Client: My starting design is a 66-residue minibinder against a serine hydrolase family protein from Photorhabdus. How does it sit on the target?

Target sequence: MNFDNVVIVHGLMATPDHHWFPWLKAQYEKLNVNVIVPEMPESHVPSPHLWQEKLQESIPNPNERTLFIGHSLGCITTLRYIASLPDNINIGGVVLIAGFYEKLSTLPELNIFTEENLNFRPLIQKIKQRIAILSLNDEIVSPQFTLNLSQQLQAELYGFPDGGHFLDRDGFTVFPKLEKVLKDNSML

Starting binder: MEDEEDILEFILKIFRKYSKNGAVIIIRYSRIEEDGKRFLEIEIRIVPDDDDDDDDLTFVFIIDED

Backbone model:
Amino acid sequence: MNFDNVVIVHGLMATPDHHWFPWLKAQYEKLNVNVIVPEMPESHVPSPHLWQEKLQESIPNPNERTLFIGHSLGCITTLRYIASLPDNINIGGVVLIAGFYEKLSTLPELNIFTEENLNFRPLIQKIKQRIAILSLNDEIVSPQFTLNLSQQLQAELYGFPDGGHFLDRDGFTVFPKLEKVLKDNSML
Amino acid sequence: MEDEEDILEFILKIFRKYSKNGAVIIIRYSRIEEDGKRFLEIEIRIVPDDDDDDDDLTFVFIIDED
């Protein structure tokens, strides 16, 4: 276990109590790992500025033993937050689940999050371990978007056949395959 | 771009063939320099849902980037 702080960043219309987030938090709490799951403001009508402020307020000392686990909109939000950190700060890892950095035709209201270009080269340099996870039957964020993100970020990519969008309604109140990915990478 | 679409389609095709019991697809990207030329190595591993590493299928593609 290479991490002593974990940050779980939820997506559109979610809260810290949705999906697999409480289950994953409990897995880390069994190990006495500090876990932060910020409740992003107005997640039904999200604002990039307010979400960045929330992360800045919630994470006191991001460093090389900090792990971020993002879901959907939380993925690009996490990357932009890390990109905003001083150059001398390095991050231990990211796990980006059903992430994207491009406009989604399925959710045009999120275009404001993807309008500014994201420079991936500094991110690759700042983040020691980079993992992306896609679902082959995701109808909200097509797997191509997460594949594209993994290429840009030079992230190790895991693909699952039937995850949907990894939501409660897709059967994800626990996520054992994520637990395996995390354990295999010294992240849990 | 076209190579990325070909690889995703290949993953989906192989996955339909082997996807009983929720197999996992793992893709690793490695950038390699050899003799001043750049290459992208793409390793695709298909892991059956039985936790037996001996059942893994691995495909490796090497793409010129220059």

Consultant: The model cannot place it with confidence, so there is no reliable interface to describe. All the structures and outcomes we discuss are computed, not measured in an experiment.

Client: Does changing binder Asp49 to Tyr, in a loop, hurt binding?

Consultant: No, predicted binding is essentially unchanged. The aromatic ring rests against target Lys177, where the aspartate had no dependable placement, but that contact brings no clear gain. The starting sequence remains the working design.

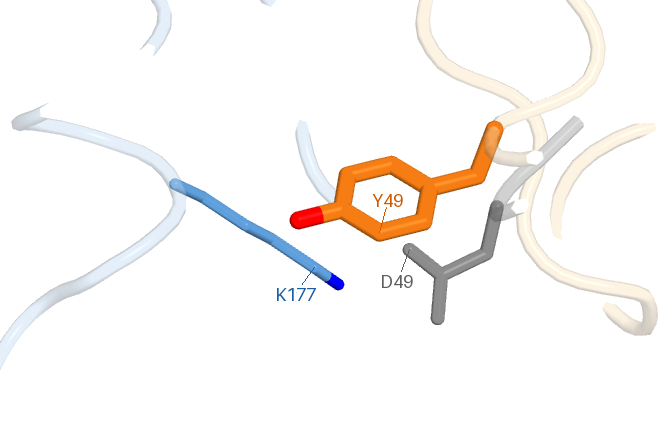
Binder Asp49 to Tyr near target Lys177, with the old side chain gray, the new one orange and target residues blue. Dashes in these pictures mark polar contacts in a single prediction; the text counts only contacts that most of the models share.

Client: Suppose I claim that Arg28 to His, in the binder's first strand, binds about as well as the working design. True or false?

Consultant: True, the predictions are about equal. Histidine is shorter and mostly uncharged, but neither version has a settled pose. We keep arginine.

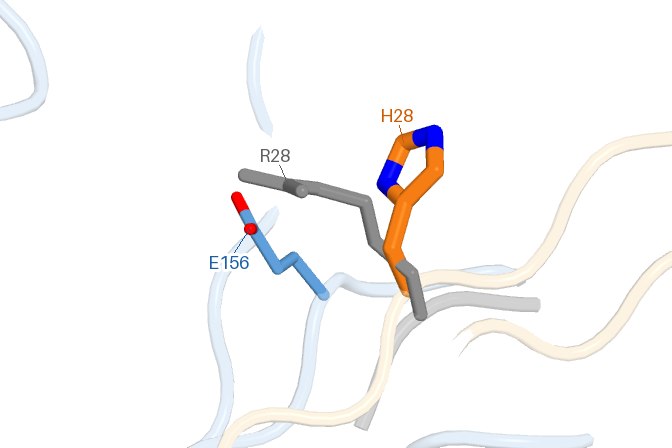
Binder Arg28 to His, shown with target Glu156.

Client: How would you classify Leu8 to Glu in the first helix, together with Asp51 to Gln in a loop?

Consultant: Neutral for predicted affinity. One change adds a negative charge and the other removes one, and the binder's position stays uncertain. Neither is kept.

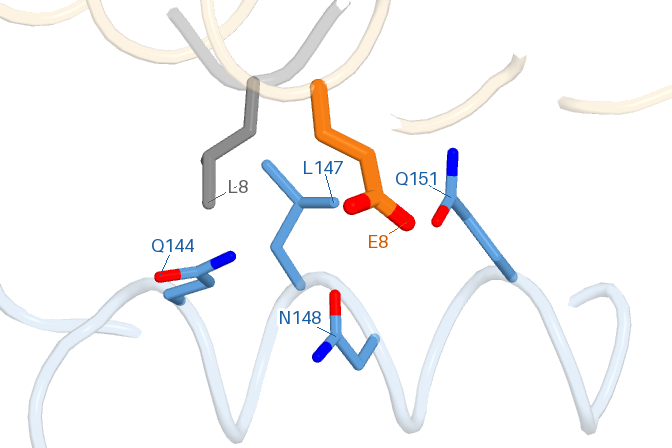
Binder Leu8 to Glu near target Gln144, Leu147, Asn148 and Gln151, with the old binder overlaid on the new pose.

Client: Does Leu8 to Glu alone strengthen binding?

Consultant: No, computed binding stays about the same, again without a reliable pose. This suggests the paired changes were not hiding large opposing effects. Leu8 stays.

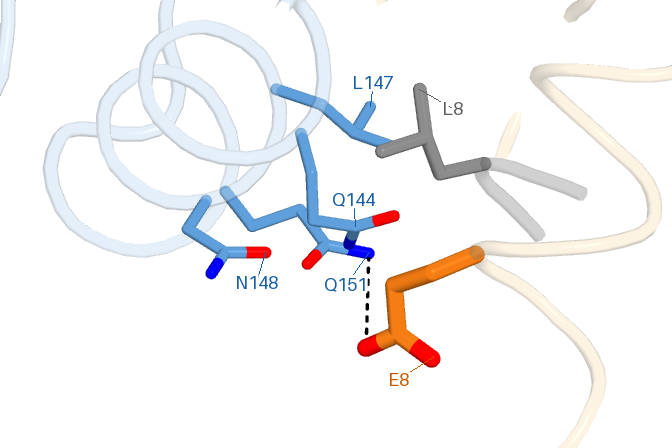
Binder Leu8 to Glu alone, with the old binder overlaid on the new pose beside target Gln144, Leu147, Asn148 and Gln151.

Client: Is it harmful to combine Leu12 to Val in the first helix with Ile25 to Val in the first strand?

Consultant: Yes, it hurts predicted binding, so we drop both. Each shrinks a hydrophobic side chain, and valine suits helices less well than leucine. With no trustworthy contacts, I cannot tell which change is responsible.

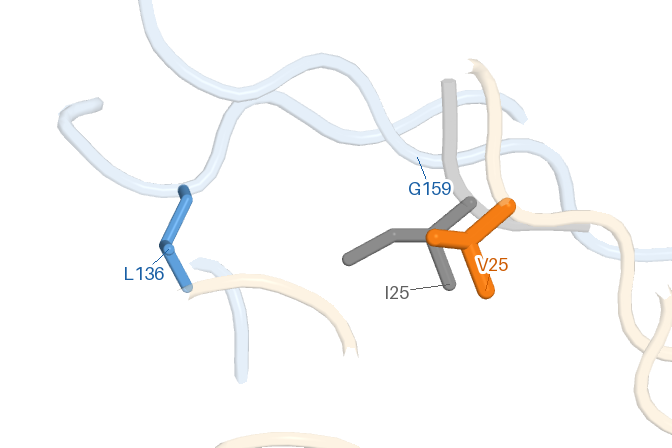
Binder Ile25 to Val, shown with target Leu136 and Gly159.

Client: True or false: Leu12 to Ser with Asp49 to Asn matches the working design.

Consultant: False, this variant is predicted to bind worse and is set aside. The pose is still unresolved. Both weaker pairs shrink Leu12, which hints that its bulk matters, but neither isolates that change.

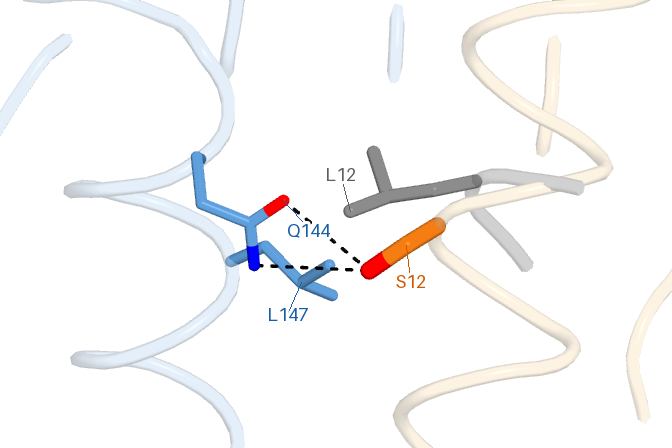
Binder Leu12 to Ser near target Gln144 and Leu147, with the old binder superimposed on the new pose.

Client: Is Phe15 to His, in the first helix, affinity-enhancing, affinity-reducing or neutral?

Consultant: Neutral in the model. The ring becomes smaller and more polar, but there are no dependable contacts to compare. We keep phenylalanine.

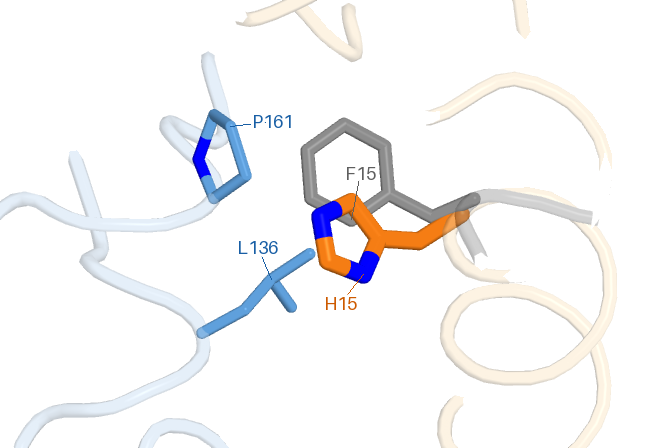
Binder Phe15 to His, shown with target Leu136 and Pro161.

Client: Do Val24 to Ile and Arg31 to Leu, both in the first strand, strengthen binding?

Consultant: No, expected binding stays about the same. A more hydrophobic strand still leaves the binder without a clear place on the target, and neither change goes forward.

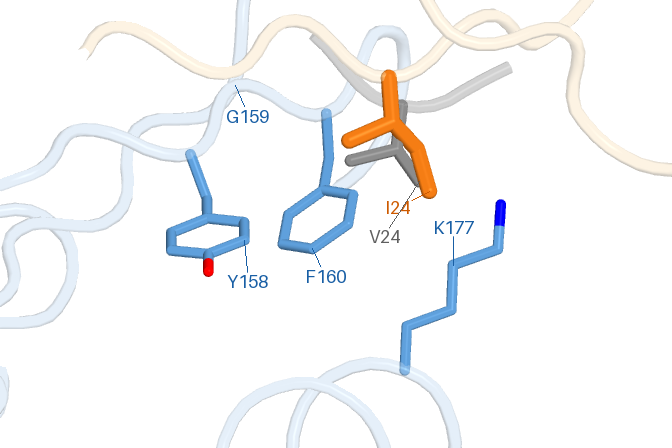
Binder Val24 to Ile, shown with target Tyr158, Gly159, Phe160 and Lys177.

Client: Does Leu8 to Tyr hurt?

Consultant: No, the prediction hardly moves. Like glutamate at this helix position, a large aromatic leaves the pose undetermined, so we stay with leucine.

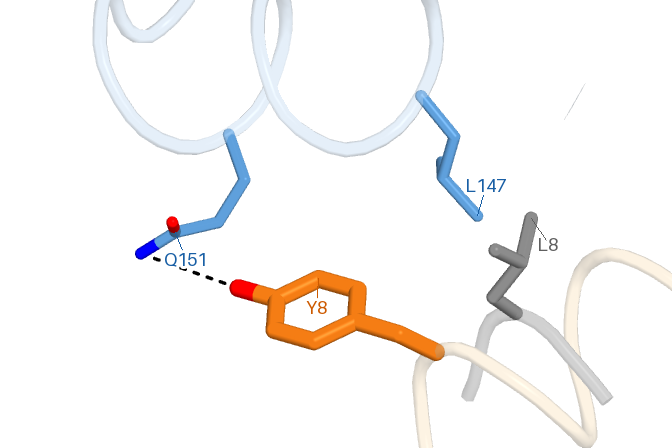
Binder Leu8 to Tyr near target Leu147 and Gln151, with the old binder overlaid on the new pose.

Client: Is it true that Tyr29 to Glu, in the first strand, binds about as well as the working design?

Consultant: False, modelled binding is worse. Replacing a broad ring with a charge may remove useful packing, though neither pose is firm enough to show that. Tyr29 stays.

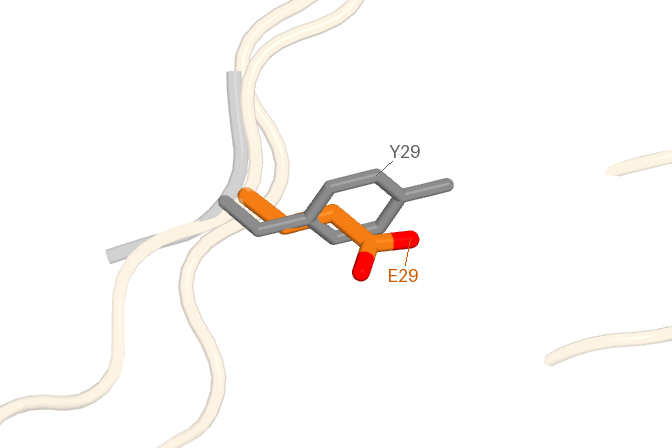
Binder Tyr29 to Glu, with the old binder overlaid on the new pose and no target residue near enough to draw.

Client: How do you classify Val24 to Asp together with Ile27 to Val, in that same strand?

Consultant: Affinity-enhancing in the prediction, and this becomes the working design. Where placement was uncertain, binder Val27 now packs against target Leu157 and forms a backbone hydrogen bond with it, as paired beta strands do. Binder Asp24 just grazes target Phe160, Lys177 and Lys180. Strand pairing could anchor the binder, and an acid may suit those lysines, but this variant cannot separate the two effects.

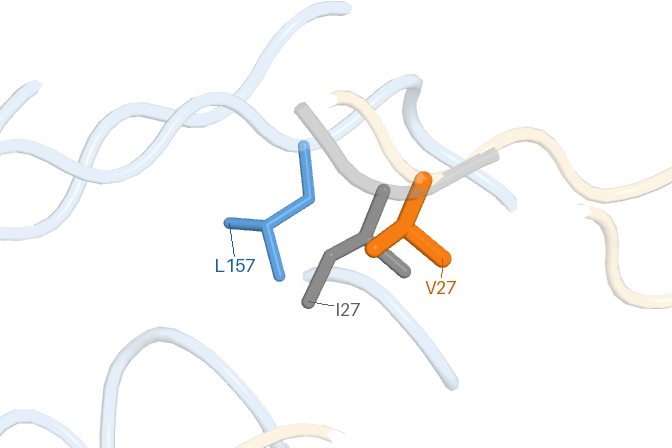
Binder Ile27 to Val, shown with target Leu157.

Client: Does taking Asp24 to Glu strengthen binding?

Consultant: Yes, predicted binding is far stronger, and we carry it forward. Aspartate only brushed the surface, whereas glutamate forms a salt bridge with target Lys180. Its extra methylene probably supplies the reach that the same charge lacked. It also comes near the negatively charged target Asp184, but the gain appears to outweigh any repulsion.

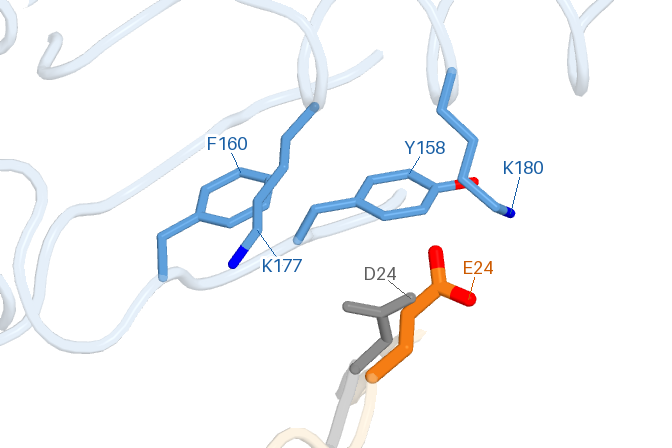
Binder Asp24 to Glu, shown with target Tyr158, Phe160, Lys177 and Lys180.

Client: Does Leu12 to Met hurt binding?

Consultant: No, computed binding is essentially unchanged. In the working design, this helix leucine lies against target Gln144 and Leu147. Methionine keeps Leu147 and trades Gln144 for Pro143, so a flexible hydrophobic side chain of similar size seems to serve equally well. We retain leucine.

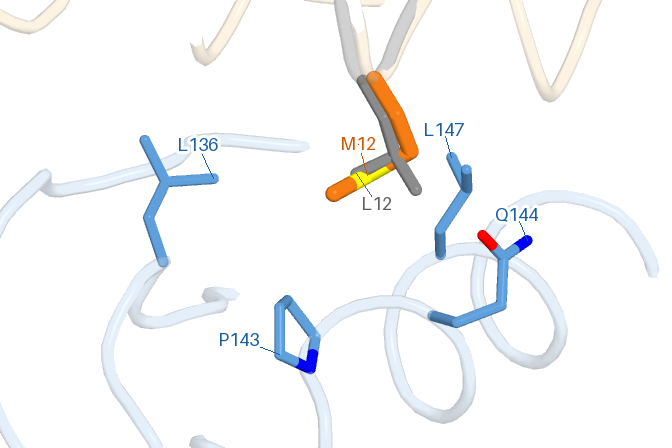
Binder Leu12 to Met, shown with target Leu136, Pro143, Gln144 and Leu147.

Client: True or false: Phe15 to Ile binds about as well as the working design.

Consultant: False, it is predicted to bind worse, so Phe15 stays. The ring spans target Leu136, Leu157, Tyr158 and Gly159. Isoleucine reaches only Leu136 and Gly159, and binder Leu12 also loses touch with target Gln144. The patch seems to need a broad side chain. Histidine made no difference here earlier, but that binder had no settled interface to lose.

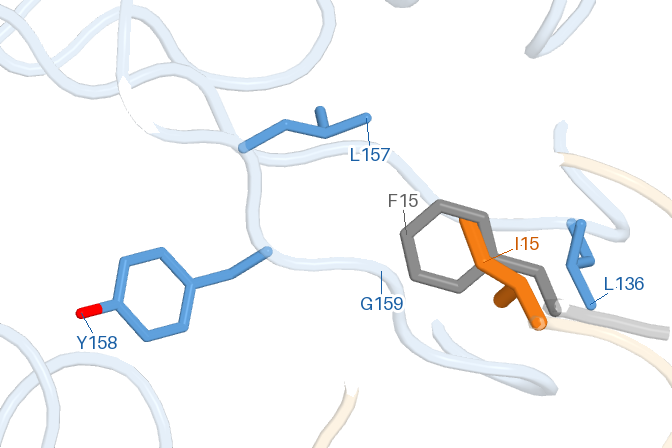
Binder Phe15 to Ile, shown with target Leu136, Leu157, Tyr158 and Gly159.

Client: Which class does Val27 to Ile, restoring the starting residue, fall into?

Consultant: Affinity-reducing, by a large predicted margin, so we keep valine. Both residues pack against target Leu157 and make the backbone hydrogen bond, so the contacts do not explain the drop. The extra methyl group might crowd the paired strands. This variant does isolate position 27, showing that valine matters in the model with Glu24 present.

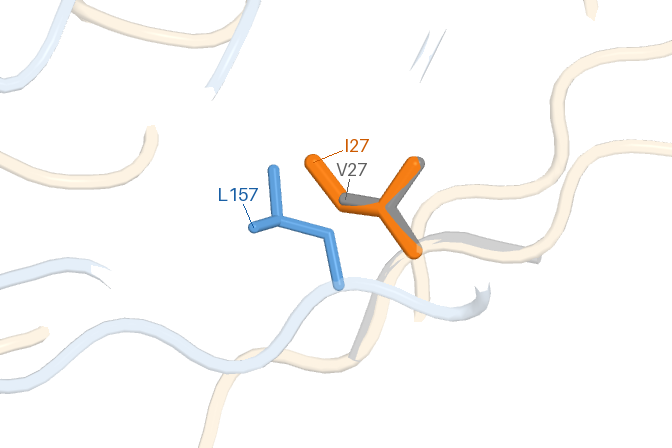
Binder Val27 to Ile, shown with target Leu157.

Client: Does Glu4 to Ile, near the start of the first helix, strengthen binding?

Consultant: Yes, it strengthens predicted binding and joins the working design. Glutamate only skims target Gln151, while isoleucine packs against it. Glutamine has a polar tip, but its methylene groups offer a surface that a hydrophobic neighbor can cover, which may explain the gain.

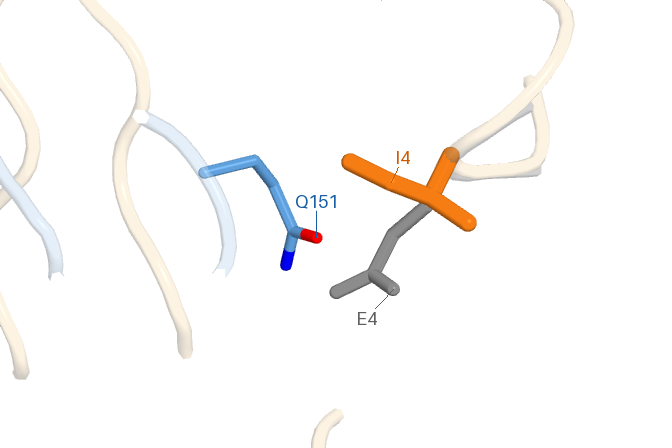
Binder Glu4 to Ile, shown with target Gln151.

Client: Does Arg28 to Lys hurt binding?

Consultant: No, modelled binding is about the same. Arginine packs against target Glu156 and forms a salt bridge with it. Lysine keeps the packing without the bridge, while binder Arg31 gains contact with target Gln154. Either the bridge contributes little or the new contact compensates. Arg28 stays.

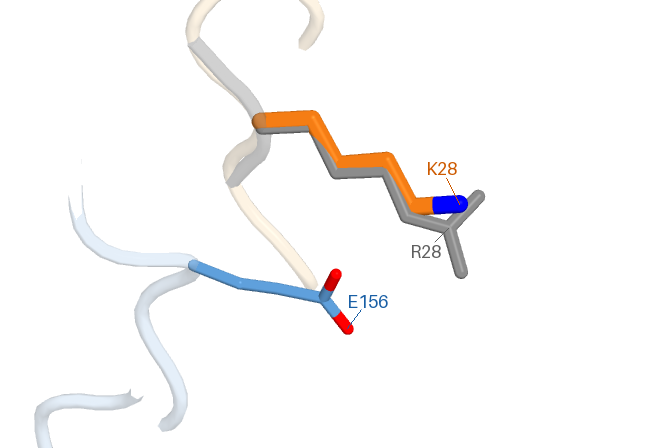
Binder Arg28 to Lys, shown with target Glu156.

Client: Which design comes out best overall?

Consultant: The one carrying Glu4 to Ile, Val24 to Glu and Ile27 to Val. It is predicted to bind far better than the start, with a confidently modelled interface.

Final binder: MEDIEDILEFILKIFRKYSKNGAEIIVRYSRIEEDGKRFLEIEIRIVPDDDDDDDDLTFVFIIDED

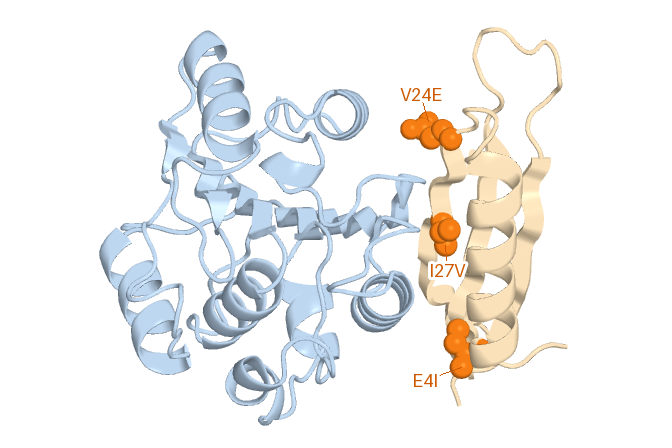
The final complex, with the target pale blue, the binder pale orange and side chains that differ from the start as orange spheres.

Client: So what does this target want from a binder?

Consultant: The predictions favor a strand that pairs with the target backbone at Leu157, with valine at binder position 27. They favor an acid at binder position 24 long enough to reach target Lys180. Along that strand, binder Ile26 lies against target Glu156 and Tyr158, and arginine or lysine serves at position 28 beside Glu156. Binder Tyr29 hydrogen-bonds to target Ser150 and packs against Gln151, Gln154 and Ala155.

Beside the strand, they favor a hydrophobic helix face. Binder Ile4 and Leu8 cover target Gln151, while Leu8, Ile11 and Leu12 gather around target Leu147, with methionine an acceptable substitute at 12. Binder Phe15 supplies the broad ring between target Leu136 and the Leu157 to Gly159 strand.

On the binder, the predictions argue against isoleucine at 27 or 15, the shorter aspartate at 24, and glutamate at 4 or 29. Shrinking Leu12 is also suspect, though that evidence comes only from paired changes.